User: This site on a GIY-YIG domain-containing protein from Gammaproteobacteria poses a chemical problem: covering greasy helical faces while accommodating the charged residues around them. How might a 76-residue minibinder do that?

Target: MKSALLEELVGAVEHTASLSKDWFIQNSSGIDRTVFFERNGLGDNGTGAVYAYFDTEGTCLYVGQTGRRVKARLHDKTSPHKDKGWWEQWSEMRFVQEPEESSRLLLEMLLIQAYKPSHNSKPKPIDLPLWLQS

Starting binder: MLKDLEKKVRKKLENMPEKEIEKLIKKAIKKAKKAKPDDWSSIRKPFLDLFLLYDILAEYLGNPPYSEIFARFFSR

Computed backbone of the complex, before any changes:
Amino acid sequence: MKSALLEELVGAVEHTASLSKDWFIQNSSGIDRTVFFERNGLGDNGTGAVYAYFDTEGTCLYVGQTGRRVKARLHDKTSPHKDKGWWEQWSEMRFVQEPEESSRLLLEMLLIQAYKPSHNSKPKPIDLPLWLQS
Amino acid sequence: MLKDLEKKVRKKLENMPEKEIEKLIKKAIKKAKKAKPDDWSSIRKPFLDLFLLYDILAEYLGNPPYSEIFARFFSR
């Protein structure tokens, strides 16, 4: 396999991730931290969303997704986000509703690749396909 | 989702000649060049193809697999 073709492949992956960031900004709802914590600040939403948190400089701190209603997931007293150091640093969050799980997970992957957020923790080891282990 | 998809793609590619794999890569790159920022479908379809093709070939070619790099950024 030629090195130049692999470089082009990586470039195309980065290109599509960059387009997903543009799409997300155009299609997501932005909510200031102050509004987020108000009684109906997130509004009445359906289930399933992809979301991201940004600091005052516009740097992406964290990207996530949920299959639950956005309000239930993000305001839950047991939410693990509230115990993270970045939780006090964000000034704006954005979310887009996506009820279908496969599309949510793919958009989350694209946004993580595009934003390279500073506080997405290392994931638990994902089972690698067997062909990678040999 | 990702684990299942990787397994299916690996089965397809295991017996495919290198030249045919190169054709698939070129086809996926061509789709990605047609993607538009206001068309979600045009973005996600080529991305998944490109991502999995790179990840499948990376170990063979001595590069870090993209899924291993990508896994560092997931927190679920």

Model: Its helices lie against the target's, offering mostly hydrophobic side chains. All structures and outcomes here are computed predictions, not measurements.

User: The first step is Lys33Tyr. The binder's lysine forms a salt bridge with target Glu8.

Model: Predicted affinity rises, making this the working design. The pose shifts, and tyrosine lies against target Ala12 and His15 while hydrogen-bonding to the Gly11 backbone. That snug fit probably outweighs an exposed salt bridge.

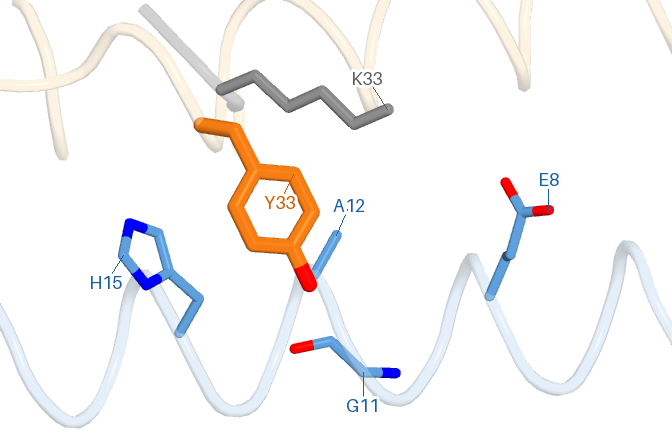
Lys33Tyr near target Glu8, Gly11, Ala12 and His15, with the old side chain gray, the new orange and the target blue. In every panel, a dashed line is a polar contact in that particular model; a bond that most other predictions lack is treated as absent in the text.

User: What about Tyr33Met, replacing that ring and its hydrogen bond?

Model: It is a poorer predicted binder, so tyrosine stays. In a shifted pose, methionine still meets target Ala12 and His15 but lacks the backbone bond, suggesting that hydrophobic contact alone is insufficient.

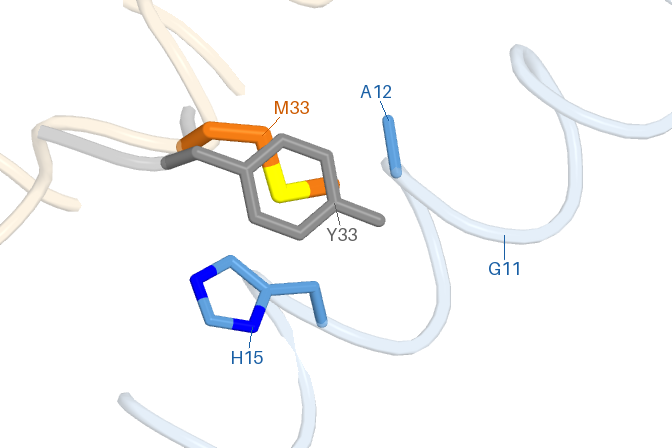
Tyr33Met beside target Gly11, Ala12 and His15.

User: And Leu2Phe + Pro37Lys + Leu52Gln? Leu2 touches target Ser102, Pro37 touches target Leu19, and Leu52 has no steady partner.

Model: Predicted affinity falls. The binder moves, Lys37 meets target Asp22, and neither Phe2 nor Gln52 finds a lasting contact. Losing proline's hydrophobic contact may matter, though no change is isolated.

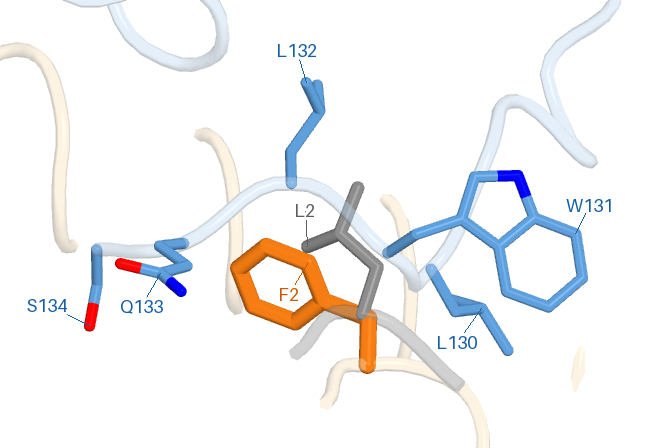
Leu2Phe near target Leu130 to Ser134, with the old binder overlaid on the new pose.

User: How about Arg10Met + Leu61Met? Only Leu61 holds a contact, with target Met1.

Model: The pair is computed to be unfavorable. Met61 turns to target Leu6, which binder Tyr54 loses as the pose shifts, and Met10 stays unengaged. These exchanges offer no clear explanation.

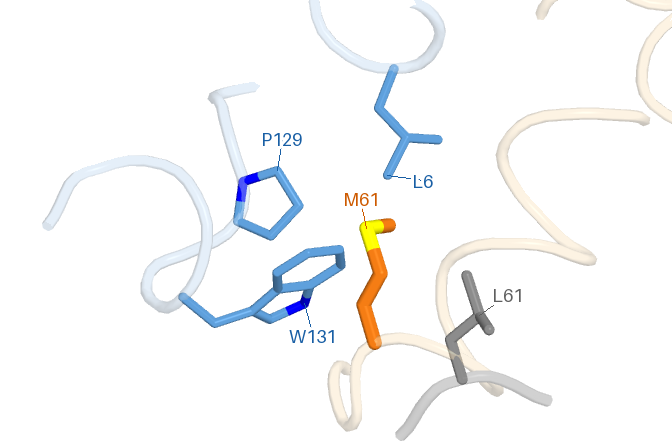
Leu61Met near target Leu6, Pro129 and Trp131, with the old binder overlaid on the new pose.

User: Next is Ile25Phe + Asp38Ser. Ile25 rests on target Met1, Leu5 and Leu9, while Asp38 grazes target Trp23 and Gln26.

Model: This is predicted to bind far worse. Ser38 remains peripheral, Phe25 keeps only Leu5 and Leu9, and binder Leu50 loses target Val13. The ring may be too bulky, displacing the helices.

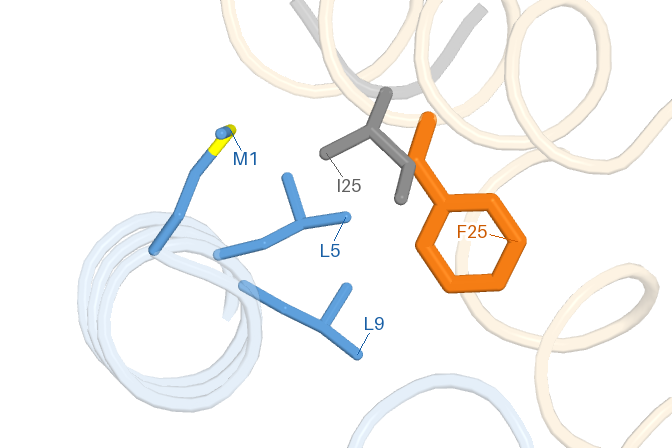
Ile25Phe beside target Met1, Leu5 and Leu9.

User: What of Glu22Ser + Ile25Asp + Ile56Leu? Glu22 shares target Met1 and Leu5 with Ile25, and Ile56 has no regular partner.

Model: Predicted affinity falls sharply, and no reliable arrangement emerges from which to read contacts. Burying aspartate among leucines is a plausible cause, since shedding its water is costly.

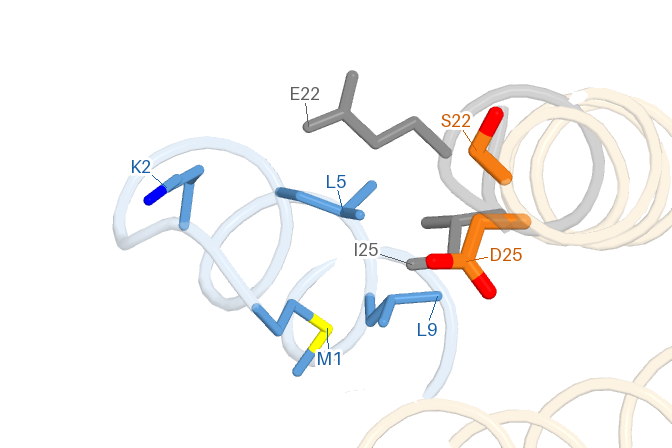
Ile25Asp and Glu22Ser near target Met1, Lys2, Leu5 and Leu9.

User: And Lys3Asp + Ile25Ala? Lys3 touches target Pro129 and Gln133, and Ile25 covers the same hydrophobic patch.

Model: Predicted binding is about level, so the working design stands. Asp3 disengages, while Ala25 still reaches target Leu5 and Leu9 in an adjusted pose. A small nonpolar residue apparently suffices.

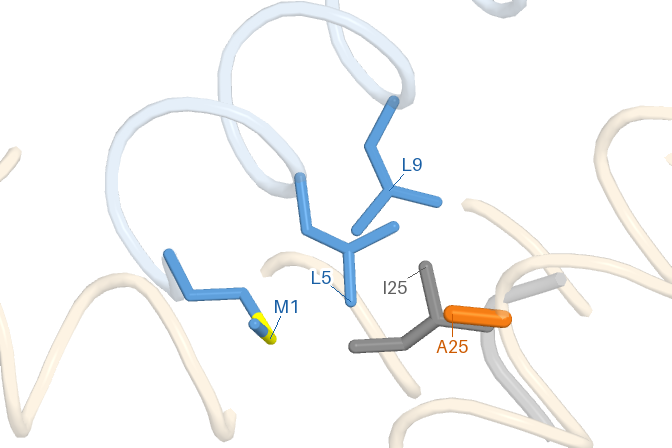
Ile25Ala beside target Met1, Leu5 and Leu9.

User: Then Pro46Leu + Leu57Ala? Pro46 brushes target Thr16, and Leu57 touches target Met1.

Model: This is a better predicted binder, and both changes carry forward. Leu46 settles against Thr16, Ala57 retains Met1, and a shift lets the binder's Ala32 backbone hydrogen-bond to target His15. Removing proline may also steady the third helix.

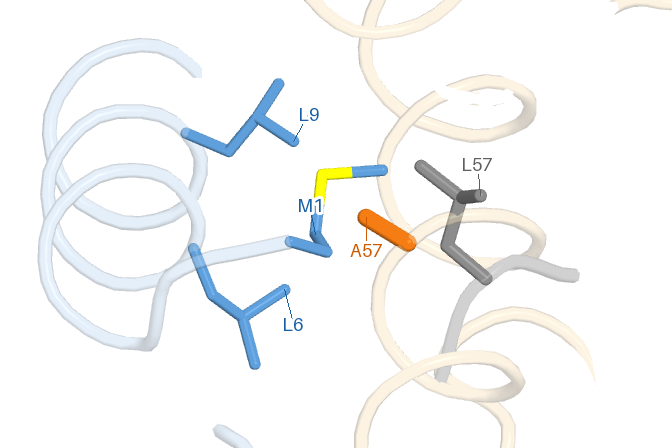
Leu57Ala near target Met1, Leu6 and Leu9, with the old binder overlaid on the new pose.

User: What does Leu50Glu + Phe74Leu do? Leu50 lies on target Ala12 and Val13, and Phe74 on target Met109.

Model: It is computed to be strongly unfavorable. Neither replacement keeps a steady contact, and the binder shifts. Glutamate probably suits that nonpolar patch badly, though the missing ring could contribute.

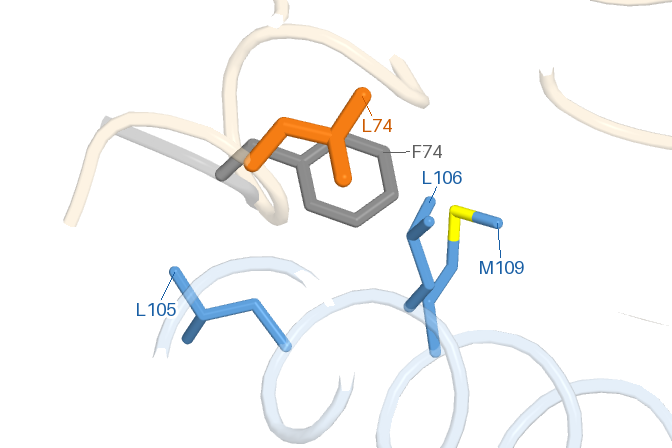
Phe74Leu near target Leu105, Leu106 and Met109.

User: How about Ala35Lys + Asp38Gly + Phe73Glu? Ala35 skims target Leu19, Asp38 skims target Trp23, and Phe73 contacts target Met109.

Model: Predicted affinity hardly moves, and none is kept. Lys35 meets Leu19, and the Gly38 backbone hydrogen-bonds to Trp23. Glu73 pairs with target Lys116 but sits near target Glu14, so attraction and repulsion may cancel.

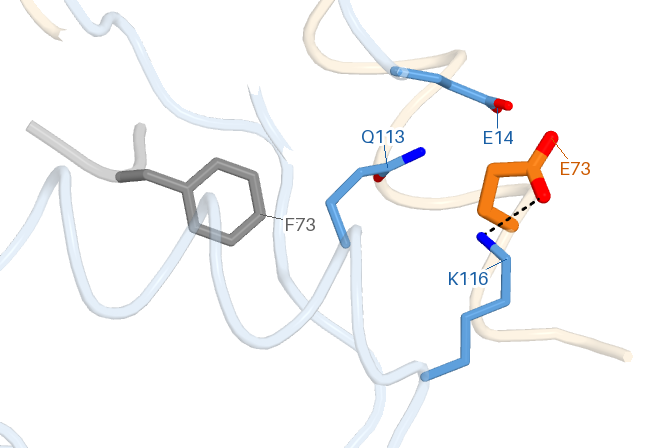
Phe73Glu near target Glu14, Gln113 and Lys116, with the old binder overlaid on the new pose.

User: Next comes Tyr66Leu + Ile69Arg. Tyr66 touches target Pro129, while Ile69 has no steady partner.

Model: The pair is predicted to bind better and joins the working design. Leu66 only grazes target Val13, but Arg69 forms a salt bridge with target Glu7, the likelier source of the gain.

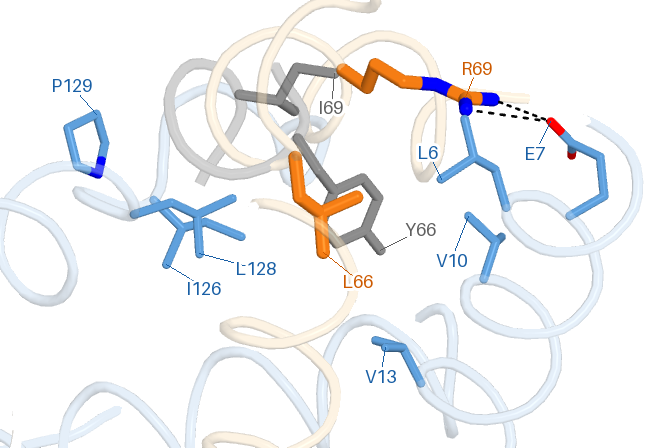
Tyr66Leu and Ile69Arg near target Glu7, Val10, Val13 and Pro129.

User: And Ala35Val + Phe70Tyr? Ala35 lightly touches target Leu19, and Phe70 sits against target Met109 and Leu128.

Model: Predicted affinity falls steeply. Val35 gains firmer contact with Leu19, but Tyr70 leaves its partners and just skims target Val13 and Gln113. Its hydroxyl may be unwelcome in that greasy spot.

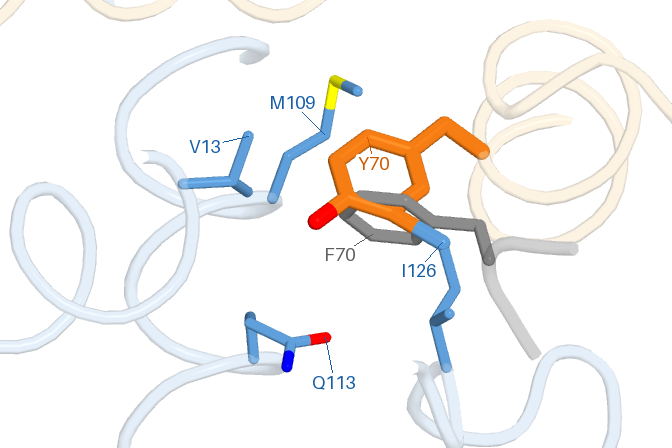
Phe70Tyr near target Val13, Met109, Gln113 and Ile126, with the old binder overlaid on the new pose.

User: What about Leu2Met alone? Leu2 currently has no stable target contact.

Model: It is computed to be about neutral, so leucine stays. Methionine merely brushes target Leu130, probably burying too little to matter.

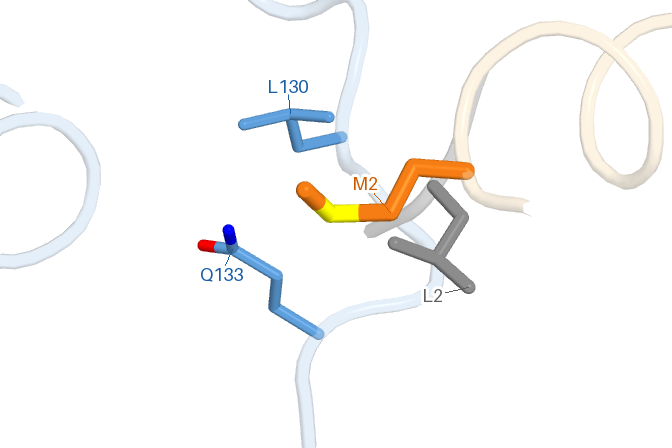
Leu2Met near target Leu130 and Gln133, with the old binder overlaid on the new pose.

User: Then Lys36Arg + Ile43Val? Lys36 grazes target Leu19, while Ile43 touches both Leu19 and target Trp23.

Model: This is a much poorer predicted binder. Arg36 remains marginal, and Val43 keeps Leu19 but loses Trp23. Although both changes are conservative, valine may simply be too short.

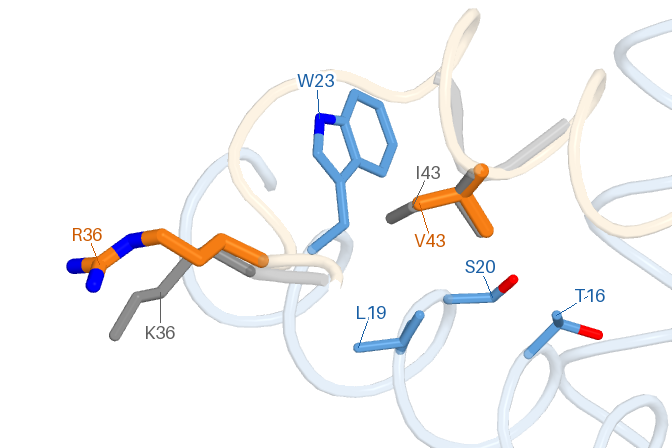
Ile43Val and Lys36Arg near target Thr16, Leu19, Ser20 and Trp23.

User: How does Leu53Ile + Phe70Leu fare? Leu53 skims target Leu9, and Phe70 spans target Met109 and Leu128.

Model: It is predicted to bind worse. Ile53 engages Leu9, but Leu70 holds only Met109. Together with the tyrosine variant, this suggests that position 70 prefers a large, wholly nonpolar ring.

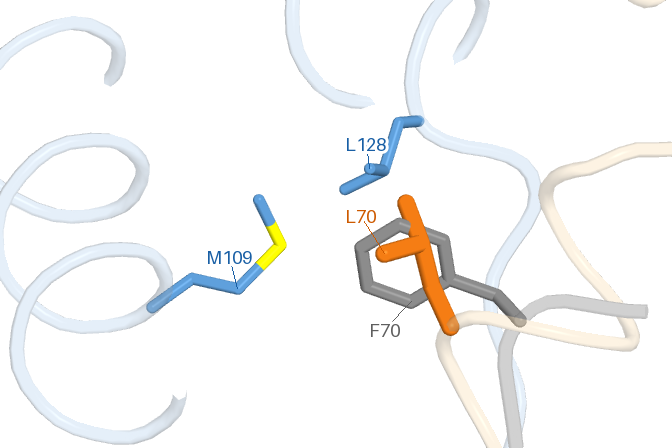
Phe70Leu beside target Met109 and Leu128.

User: And Ala32Leu + Leu50Asp? The Ala32 backbone hydrogen-bonds to target His15, and Leu50 covers target Ala12 and Val13.

Model: Predicted affinity drops heavily. The pose shifts, Leu32 trades the hydrogen bond for target Ala12, Val13 and Thr16, and Asp50 loses contact. As with glutamate, an acid at 50 probably fits poorly, though neither appears alone.

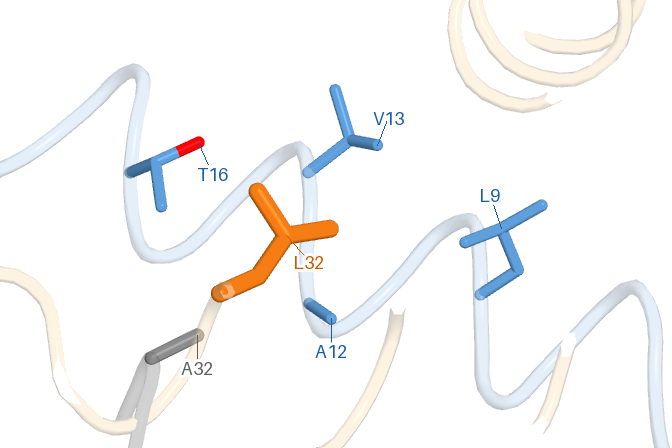
Ala32Leu beside target Leu9, Ala12, Val13 and Thr16.

User: What about Ile25Ala + Asp39Ser + Arg44Glu? Ile25 touches target Met1, Leu5 and Leu9, and Asp39 brushes target Trp23. Arg44 pairs with target Glu100 and contacts Ser103 and Leu106.

Model: The combination is computed to be favorable and is kept. Ala25 retains Leu5 and Leu9, Ser39 stays marginal, and Glu44 hydrogen-bonds to Ser103. Binder Met1, Leu2 and Lys3 gain target Glu100, Ser102 and Trp131, respectively. Those contacts may offset the lost salt bridge, but no single change can be credited.

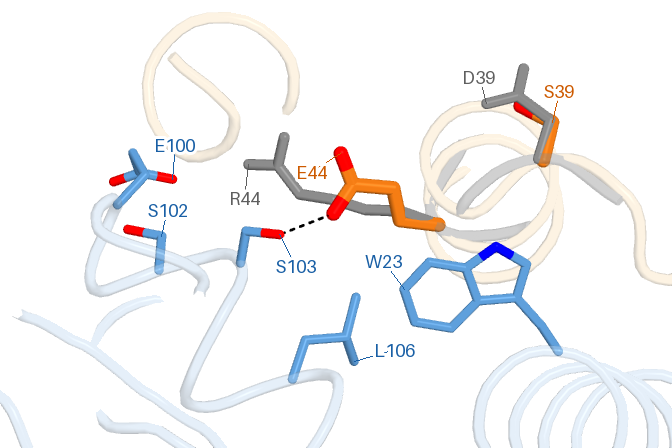
Arg44Glu and Asp39Ser near target Trp23, Glu100, Ser103 and Leu106.

User: Which design is best overall, and what does this target want?

Model: That last one, which is predicted to bind far better than the start, with a confidently modelled interface. It carries Ile25Ala + Lys33Tyr + Asp39Ser + Arg44Glu + Pro46Leu + Leu57Ala + Tyr66Leu + Ile69Arg.

Final binder: MLKDLEKKVRKKLENMPEKEIEKLAKKAIKKAYKAKPDSWSSIEKLFLDLFLLYDIAAEYLGNPPLSERFARFFSR

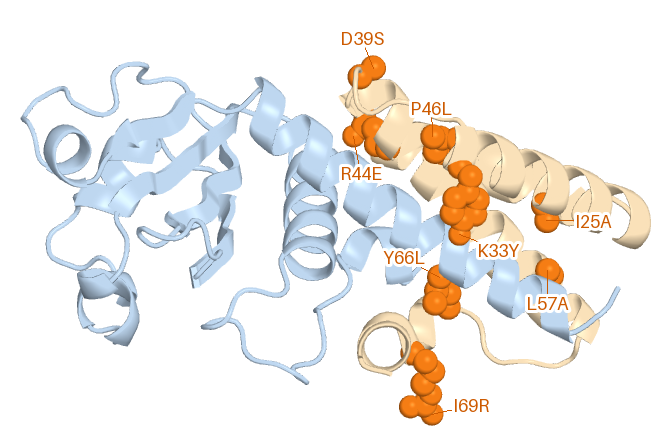
The final complex, target pale blue and binder pale orange, with side chains differing from the start as orange spheres.

The predictions favor a hydrophobic core of binder Trp40, Phe47, Leu50 and Tyr54, covering the target's first helix, Trp23 and the face bearing Leu106 and Leu110. These residues persist throughout, though only position 50 is varied. Around them, the predictions favor tyrosine at 33 for the target backbone, isoleucine at 43 to reach target Trp23, phenylalanine at 70 for target Met109 and Leu128, and a modest nonpolar residue at 25. Arginine at 69 may help, although its salt bridge is absent from the final model.

Most of this evidence comes from combined changes, but it argues against acids at 25 or 50, a bulky ring at 25, a shorter side chain at 43, and tyrosine or leucine at 70.